# Side-chain swaps in a minibinder against a tetratricopeptide repeat protein

The target is a tetratricopeptide repeat protein from Actinomycetes.

Target sequence: MSAEQQQIAELIATGNDGRMYATEPDRLRRLVRYELAREERLSQPELRQAGVGLIALGEYAEARRVLAAAVDRAAVPRQRVAALVNLGDAHRYSGDLGDAEPLYEQAIEIARAESPNTLHFALQHYGKHLIDARRPHLAVEVLTEVLAMRQRIGDPALVTATQEALSAARAAVGQRTI

Starting binder sequence: MKKMTLSEAKEEARKAHAAAEEEAAANPGLSEDEKKALYAKAFYEVLKKYFRLNGIDRDPTDEDLEDLFDDIYFMRF

The two are predicted to dock like this:
Amino acid sequence: MSAEQQQIAELIATGNDGRMYATEPDRLRRLVRYELAREERLSQPELRQAGVGLIALGEYAEARRVLAAAVDRAAVPRQRVAALVNLGDAHRYSGDLGDAEPLYEQAIEIARAESPNTLHFALQHYGKHLIDARRPHLAVEVLTEVLAMRQRIGDPALVTATQEALSAARAAVGQRTI
Amino acid sequence: MKKMTLSEAKEEARKAHAAAEEEAAANPGLSEDEKKALYAKAFYEVLKKYFRLNGIDRDPTDEDLEDLFDDIYFMRF
Repeated sequence: MSAEQQQIAELIATGNDGRMYATEPDRLRRLVRYELAREERLSQPELRQAGVGLIALGEYAEARRVLAAAVDRAAVPRQRVAALVNLGDAHRYSGDLGDAEPLYEQAIEIARAESPNTLHFALQHYGKHLIDARRPHLAVEVLTEVLAMRQRIGDPALVTATQEALSAARAAVGQRTI
Repeated sequence: MKKMTLSEAKEEARKAHAAAEEEAAANPGLSEDEKKALYAKAFYEVLKKYFRLNGIDRDPTDEDLEDLFDDIYFMRF
């Protein structure tokens, strides 16, 4: 756990479209480049978090490389779930929804079987994927389940994030013609 | 004995981390290793309390600290 990890997190926000973006791109890029210059010495969570920084910077090809390495280095189910979800995000953000979907599905399968505390995270990101994949009715179903999970966890920021995603899914349902 | 929820532990850890950041800022001569130790100590004490109040009979590891940090700062996205 390092100052660089916390600074990376502080430079990422969620936009109105529910996507991560860099609030100060030049600073975030320098931090991520500094971390990746030491890639072999990073812990698996540090490597994944640098990959999340790359997603927020729009550097999707490098994000996919880094996050695939984080999947390969995962030593416990929690690490594998988190890395698979974010690898799915890297594919989804670049428009490759076909490659993203199986990564989310694998993450959900592992979370249900071996890492239940990460299931809400995997389902949240899968729900956002379903909106992008133009399956908003299923997104509403998935995100409603996530909302119940996050209400039980009792973290207001997580609940708010799911309420916003669910609102976007419901709006997308309303925009479809019969 | 009253259990501590994960949400309460995350809030206590967030506050403890902010206090450690203020201490680091007030002492610009601290090395990077000394700053890391301040931040790690902040999370360690909260997790030790959480484990005790939830009947978990072991001390936190570095992995436990990293998982808590990730829950607070990265799984929110």

Nothing here was measured in the laboratory: all structures and outcomes are computed predictions.

Trial 1. Glu63→Arg with Phe69→Tyr, compared with the starting binder, is predicted to preserve affinity. Both swaps lie in the binder's third helix, where residue 63 only grazes the target in either form. Tyr69 keeps the phenylalanine's packing against target Met1, Gln5 and Gln6, reaches Gln49, and hydrogen-bonds to the backbone of Gln5 and Gln6. The site seems to accommodate a hydroxyl without clear benefit, and the starting design stays.

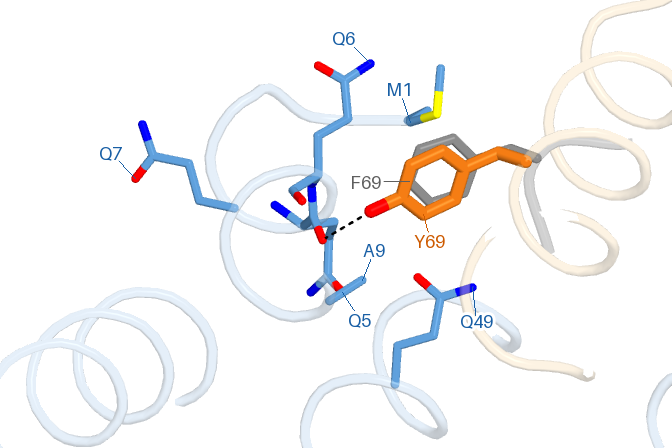
Phe69→Tyr near target Met1, Gln5, Gln6 and Gln49, with the old side chain gray, the new one orange and target residues blue. Dashes in these pictures mark polar contacts in a single prediction; the discussion ignores those that don't recur across predictions.

Trial 2. Consider Asp70→Gln with Phe74→Pro, which greatly weakens predicted binding. Binder Asp70 forms salt bridges with target Arg48 and Arg78 and a hydrogen bond with Gln49, while binder Phe74 rests on target Ile8, Ala9, Gln49 and Val52. The variant cannot be placed reliably on the target. Lost charge, lost packing and proline's tendency to disrupt a helix could all contribute.

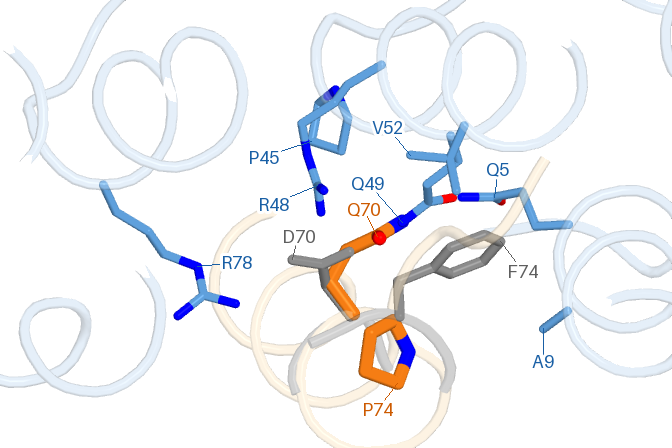
Asp70→Gln and Phe74→Pro, with the variant laid onto the earlier pose, near target Arg48, Gln49, Val52 and Arg78.

Trial 3. Phe69→Asp likely gives a much poorer binder than the best design so far. The ring's packing against target Met1, Gln5 and Gln6 disappears, and aspartate finds no lasting partner. Since tyrosine is tolerated here, the trouble is probably the exchange of a broad ring for a short, charged side chain that is costly to bury.

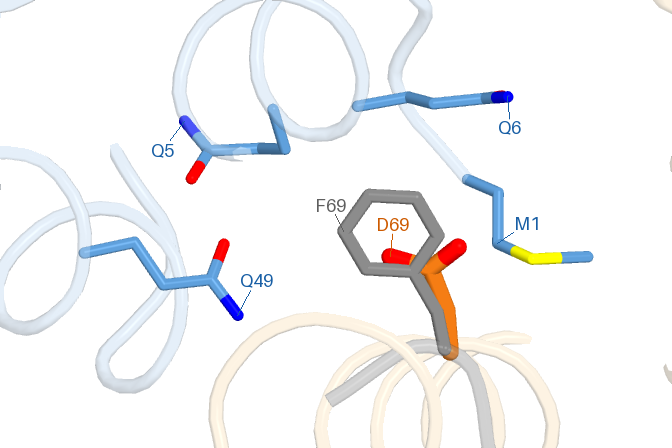
Phe69→Asp beside target Met1, Gln5, Gln6 and Gln49.

Trial 4. On this prediction, Lys36→His with Arg76→Leu would make binding weaker. Lys36, in the binder's second helix, only brushes target Met1 and Ser2, and histidine makes no persistent contact. In the binder's C-terminal loop, Arg76 hydrogen-bonds to the backbone of target Ala9, whereas leucine lies against Ala157. That small nonpolar contact may be a poor trade, although either swap could be responsible.

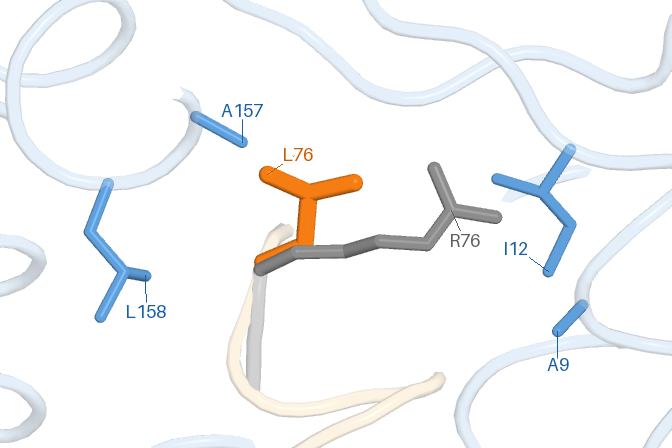
Arg76→Leu near target Ala9, Ile12, Ala157 and Leu158.

Trial 5. Phe74→Gln is predicted to reduce affinity relative to the best design so far. Glutamine gives up the ring's contacts with target Ile8, Ala9 and Val52, instead lying against Arg48 and Gln49 and hydrogen-bonding to the backbone of Pro45. Binder Met75 and Arg76 gain contacts, but these apparently cannot make up for leaving a hydrophobic patch uncovered.

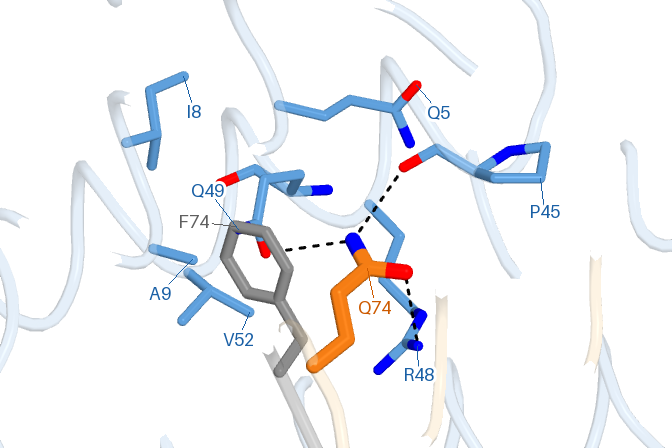
Phe74→Gln among target Ile8, Ala9, Pro45, Arg48, Gln49 and Val52.

Trial 6. The swap His17→Leu, in the binder's first helix, helps predicted binding. Both side chains pack against target Gln6, so the local contact does not explain the gain. Further along the helix, binder Leu6 and Ser7 form backbone hydrogen bonds with target Asp155, while the salt bridge from binder Lys10 to Asp155 and the hydrogen bonds from binder Ser7 and Glu21 to target Gly154 and Gln6 are lost. Leucine may seat the helix slightly differently. This variant becomes the best design so far.

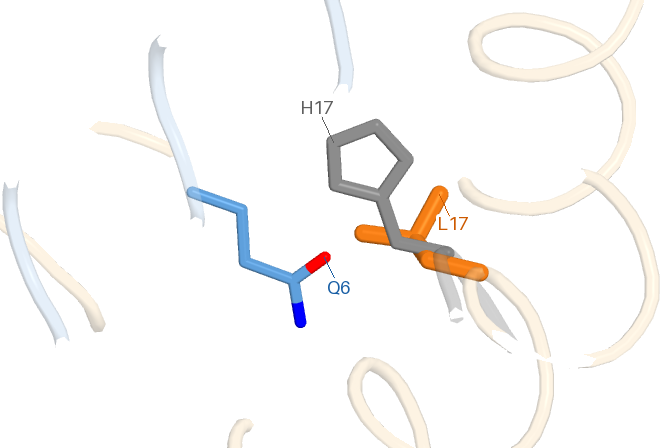
His17→Leu beside target Gln6, with the old binder laid onto the new pose.

Trial 7. Lys36→Ser with Tyr39→Ser likely yields a poorer binder. In the best design so far, Lys36 forms a salt bridge with target Glu46, and Tyr39 covers target Met1, Ser2 and Ala3. Ser36 trades the salt bridge for a hydrogen bond to the backbone of Ala3, and Ser39 scarcely reaches the target. The contacts from binder Leu6 and Ser7 to target Asp155 also go. Two serines probably leave this face of the second helix underfilled.

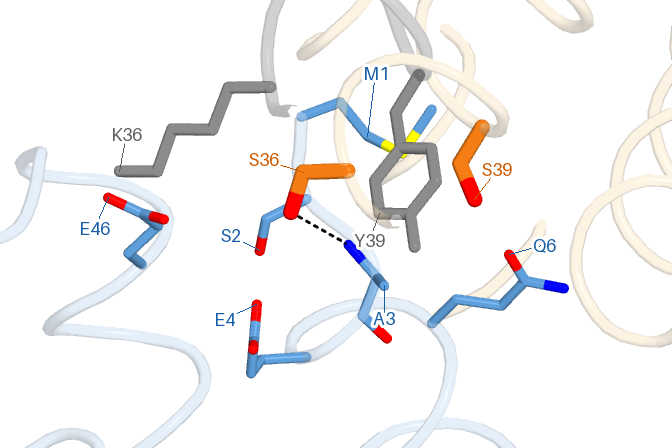
Lys36→Ser and Tyr39→Ser near target Met1, Ser2, Ala3 and Glu46.

Trial 8. By this prediction, Tyr73→Phe would leave binding about the same. This third-helix ring still packs against target Gln6 and Ala9, losing only its hydrogen bond to Gln6. The ring therefore seems to matter more than the hydroxyl. The swap is not retained.

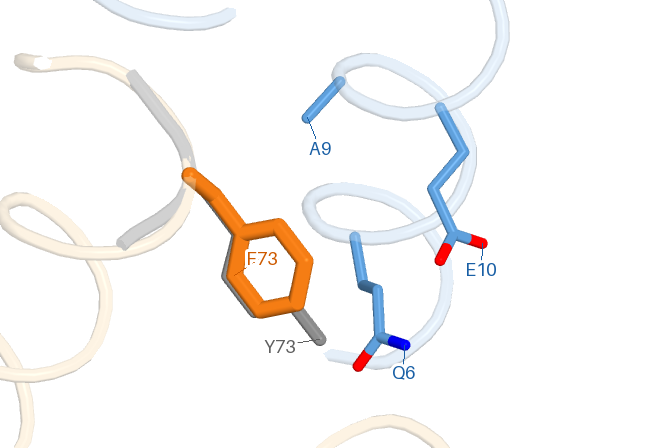
Tyr73→Phe beside target Gln6, Ala9 and Glu10.

Trial 9. Asp70→Ser with Arg76→Gln is predicted to reduce affinity sharply. Ser70 offers one hydrogen bond to target Arg48 in place of salt bridges to Arg48 and Arg78. Binder Arg76, which in the best design so far pairs with target Asp155 and packs against Leu158, becomes a glutamine that hardly makes contact. Removing complementary charges at both sites is a plausible cause, though their shares cannot be separated.

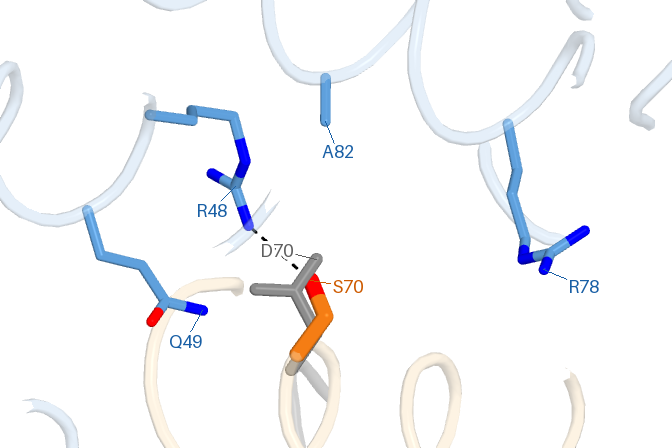
Asp70→Ser near target Arg48, Gln49 and Arg78.

Trial 10. Take Phe43→Met with Phe77→Val, which hurts predicted binding. Binder residue 43 packs against target Met1 in either form. The binder's terminal Phe77 covers target Ala9, Ile12 and Met20 and makes a backbone hydrogen bond to Lys128, whereas valine makes only a backbone hydrogen bond to Arg150. Valine may be too small for this hydrophobic surface, but neither swap is tested alone.

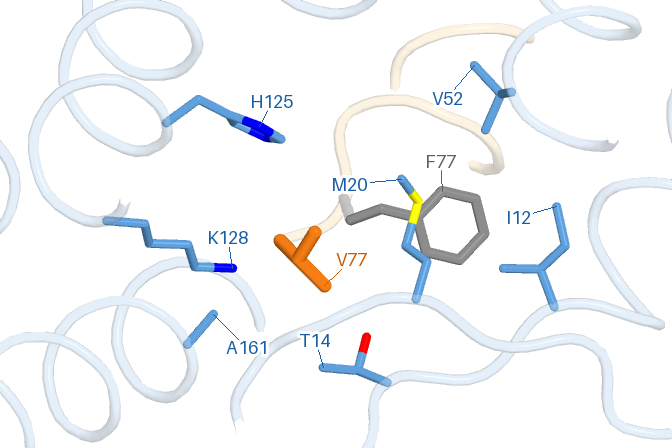
Phe77→Val near target Ile12, Met20 and Lys128.

Trial 11. Ala40→Gln with Tyr73→Phe likely makes a better binder than the best design so far. Ala40, in the second helix, is barely within reach of target Met1, while glutamine packs against it and hydrogen-bonds to its backbone. Phe73 behaves as in trial 8, and binder Arg14 gains a salt bridge with target Glu10. Because Tyr73→Phe alone makes little difference on the same design, the gain probably comes from Gln40. Both swaps are carried forward.

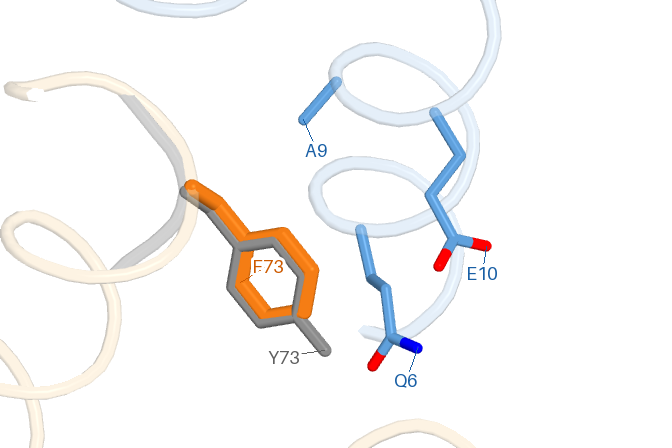
Tyr73→Phe with target Gln6, Ala9 and Glu10.

Trial 12. In the model, Leu6→Phe with Met75→Tyr would make binding weaker. Phe6 still packs against target Asp155 but loses the backbone hydrogen bond to it. Tyr75 keeps the methionine's contacts with target Ala82 and Phe121, adding His120 and a backbone hydrogen bond to Arg150. Across the interface, however, binder Leu17 leaves target Ala3 and Gln6, and binder Glu66 loses its hydrogen bond to target Met1. The added bulk may shift the binder away from the target's N-terminus.

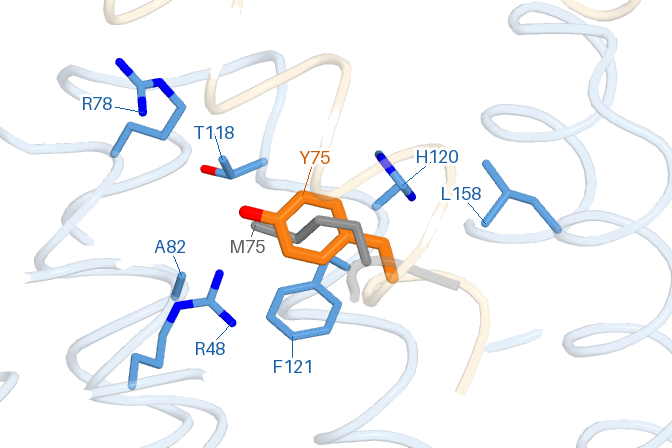
Met75→Tyr near target Ala82, His120 and Phe121.

Trial 13. Phe69→Trp, compared with the best design so far, is predicted to reduce affinity greatly. Tryptophan retains contact with target Gln6 but loses Met1 and Gln5, and binder Tyr39 also comes away from target Met1 and Ser2. Together with the tyrosine and aspartate variants, this suggests a site suited to a single aromatic ring, with too little room for a fused pair.

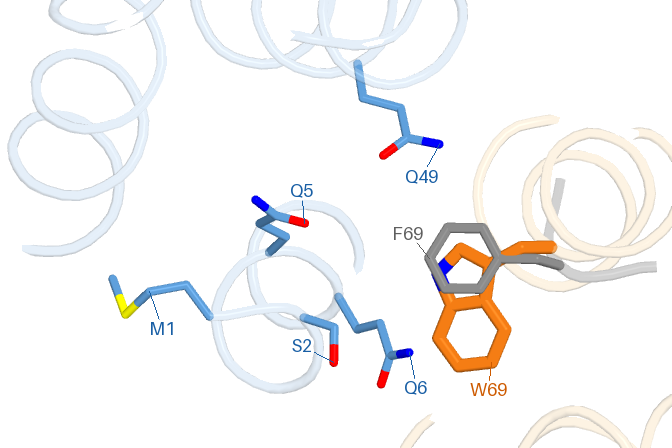
Phe69→Trp near target Met1, Ser2, Gln5 and Gln6.

Trial 14. Consider Tyr39→Ile, which badly hurts predicted binding. Binder Tyr39 spans target Met1, Ser2, Ala3 and Gln6 and hydrogen-bonds to Gln6, whereas isoleucine only skims this stretch. Binder Leu6 and Arg14 also lose their contacts with target Asp155 and Glu10, respectively. As serine likewise falls short here, the position seems to need tyrosine's reach and flat face, and hydrophobicity alone appears insufficient.

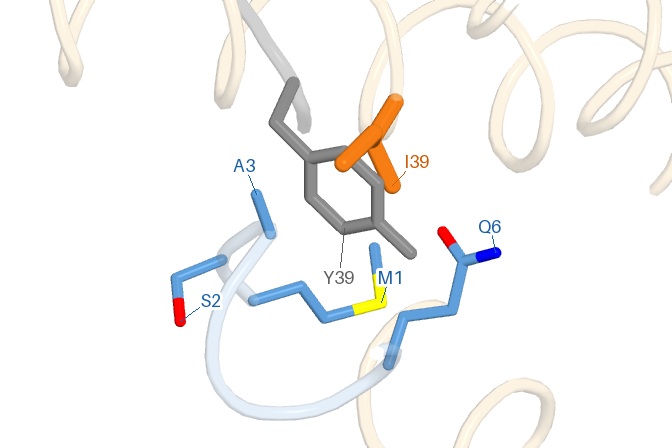
Tyr39→Ile beside target Met1, Ser2, Ala3 and Gln6.

Trial 15. Leu65→Thr with Ile72→Val likely gives a much poorer binder. Binder residue 65 still packs against target Met1, and residue 72 has no lasting target contact in either form, so the direct contacts do not account for the drop. Two smaller side chains might loosen the third helix's packing within the binder. Consistent with a wider shift, binder Leu6 and Leu17 lose contact with target Asp155 and Ala3, respectively.

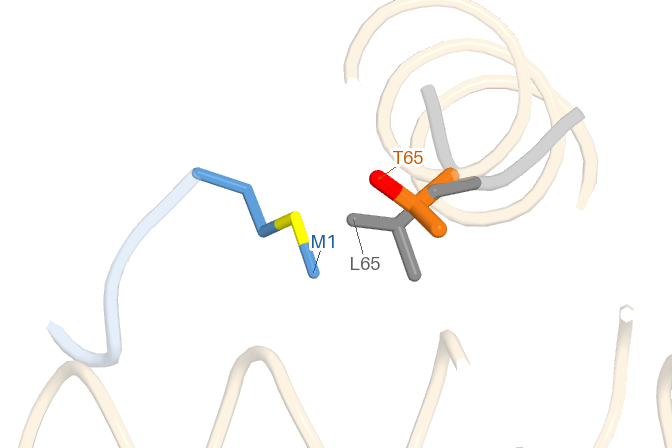
Leu65→Thr beside target Met1.

Trial 16. On this prediction, Leu17→Ala with Phe73→Trp would make binding stronger. Ala17 gives up the leucine's packing against target Ala3 and Gln6, while Trp73 keeps Gln6 and Ala9 and extends to Glu10. The larger ring covers more of the target's first helix, and alanine may make room for it, although neither swap is isolated. The pair is carried into the best design so far.

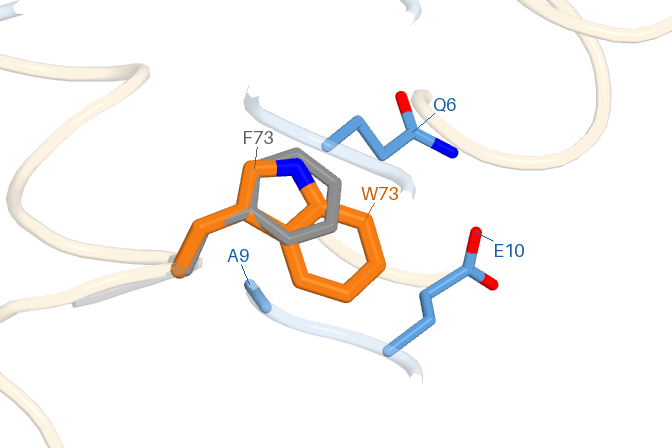
Phe73→Trp beside target Gln6, Ala9 and Glu10.

Trial 17. Asp71→Gln is predicted to preserve affinity. This third-helix residue trades a salt bridge with target Arg78 for hydrogen bonds to His120 and the backbone of Asn117. The new bonds may offset the loss, or the bridge may be dispensable because binder Asp67 and Asp70 also pair with Arg78. The best design so far keeps Asp71.

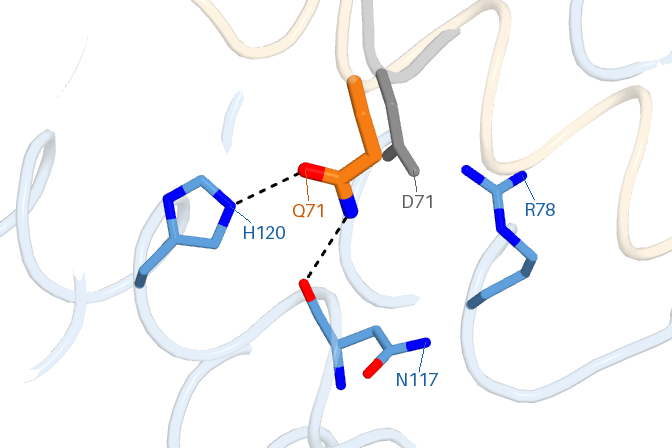
Asp71→Gln near target Arg78, Asn117 and His120.

Trial 18. Ala13→Glu with Lys36→Tyr hurts predicted binding. Binder residue 13 only grazes target Gln6 in either form. Tyr36 keeps the contact with target Ser2 and hydrogen-bonds to the backbone of Met1, but lacks the lysine's salt bridge to Glu46, and binder Tyr39 loses its packing on target Gln6. The missing charge may matter, although Lys36 is only ever replaced alongside another swap.

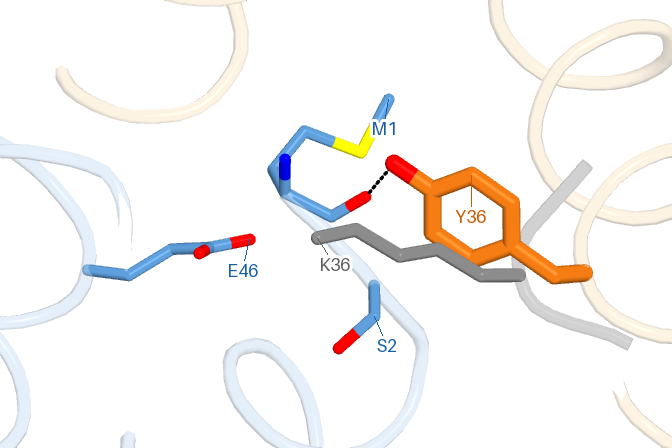
Lys36→Tyr near target Met1, Ser2 and Glu46.

The best design overall comes from trial 16 and differs from the start by His17→Ala, Ala40→Gln and Tyr73→Trp. It is predicted to bind far better than the starting design, and its interface is modelled with confidence.

Final binder sequence: MKKMTLSEAKEEARKAAAAAEEEAAANPGLSEDEKKALYQKAFYEVLKKYFRLNGIDRDPTDEDLEDLFDDIWFMRF

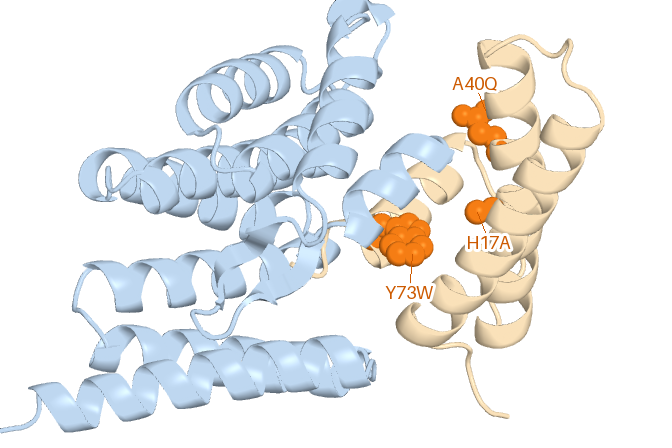
The final complex, with the target pale blue, the binder pale orange and side chains that differ from the start as orange spheres.

The predictions favor a binder that wraps the target's N-terminal residues in well-fitted rings. Single swaps give the clearest support to binder Tyr39 over target Met1 to Gln6, Phe69 against Met1, Gln5 and Gln6, and Phe74 on Ile8, Ala9 and Val52. Tyrosine also appears acceptable at position 69. Binder Gln40 adds a hydrogen bond to the backbone of target Met1, and Trp73 is favored in combination with Ala17. Binder Phe77 probably needs its bulk to cover target Ile12 and Met20.

Around these rings, the predictions favor complementary charges, though the evidence comes from paired swaps: binder Asp70 for target Arg48 and Arg78, Arg76 for target Asp155, and Lys36 for target Glu46. Binder positions 63 and 71 appear more tolerant. The predictions disfavor aspartate or tryptophan at binder position 69, short side chains at 39, and glutamine or probably proline at 74. They also argue against shrinking Leu65 and Ile72 together, or enlarging Leu6 and Met75 together.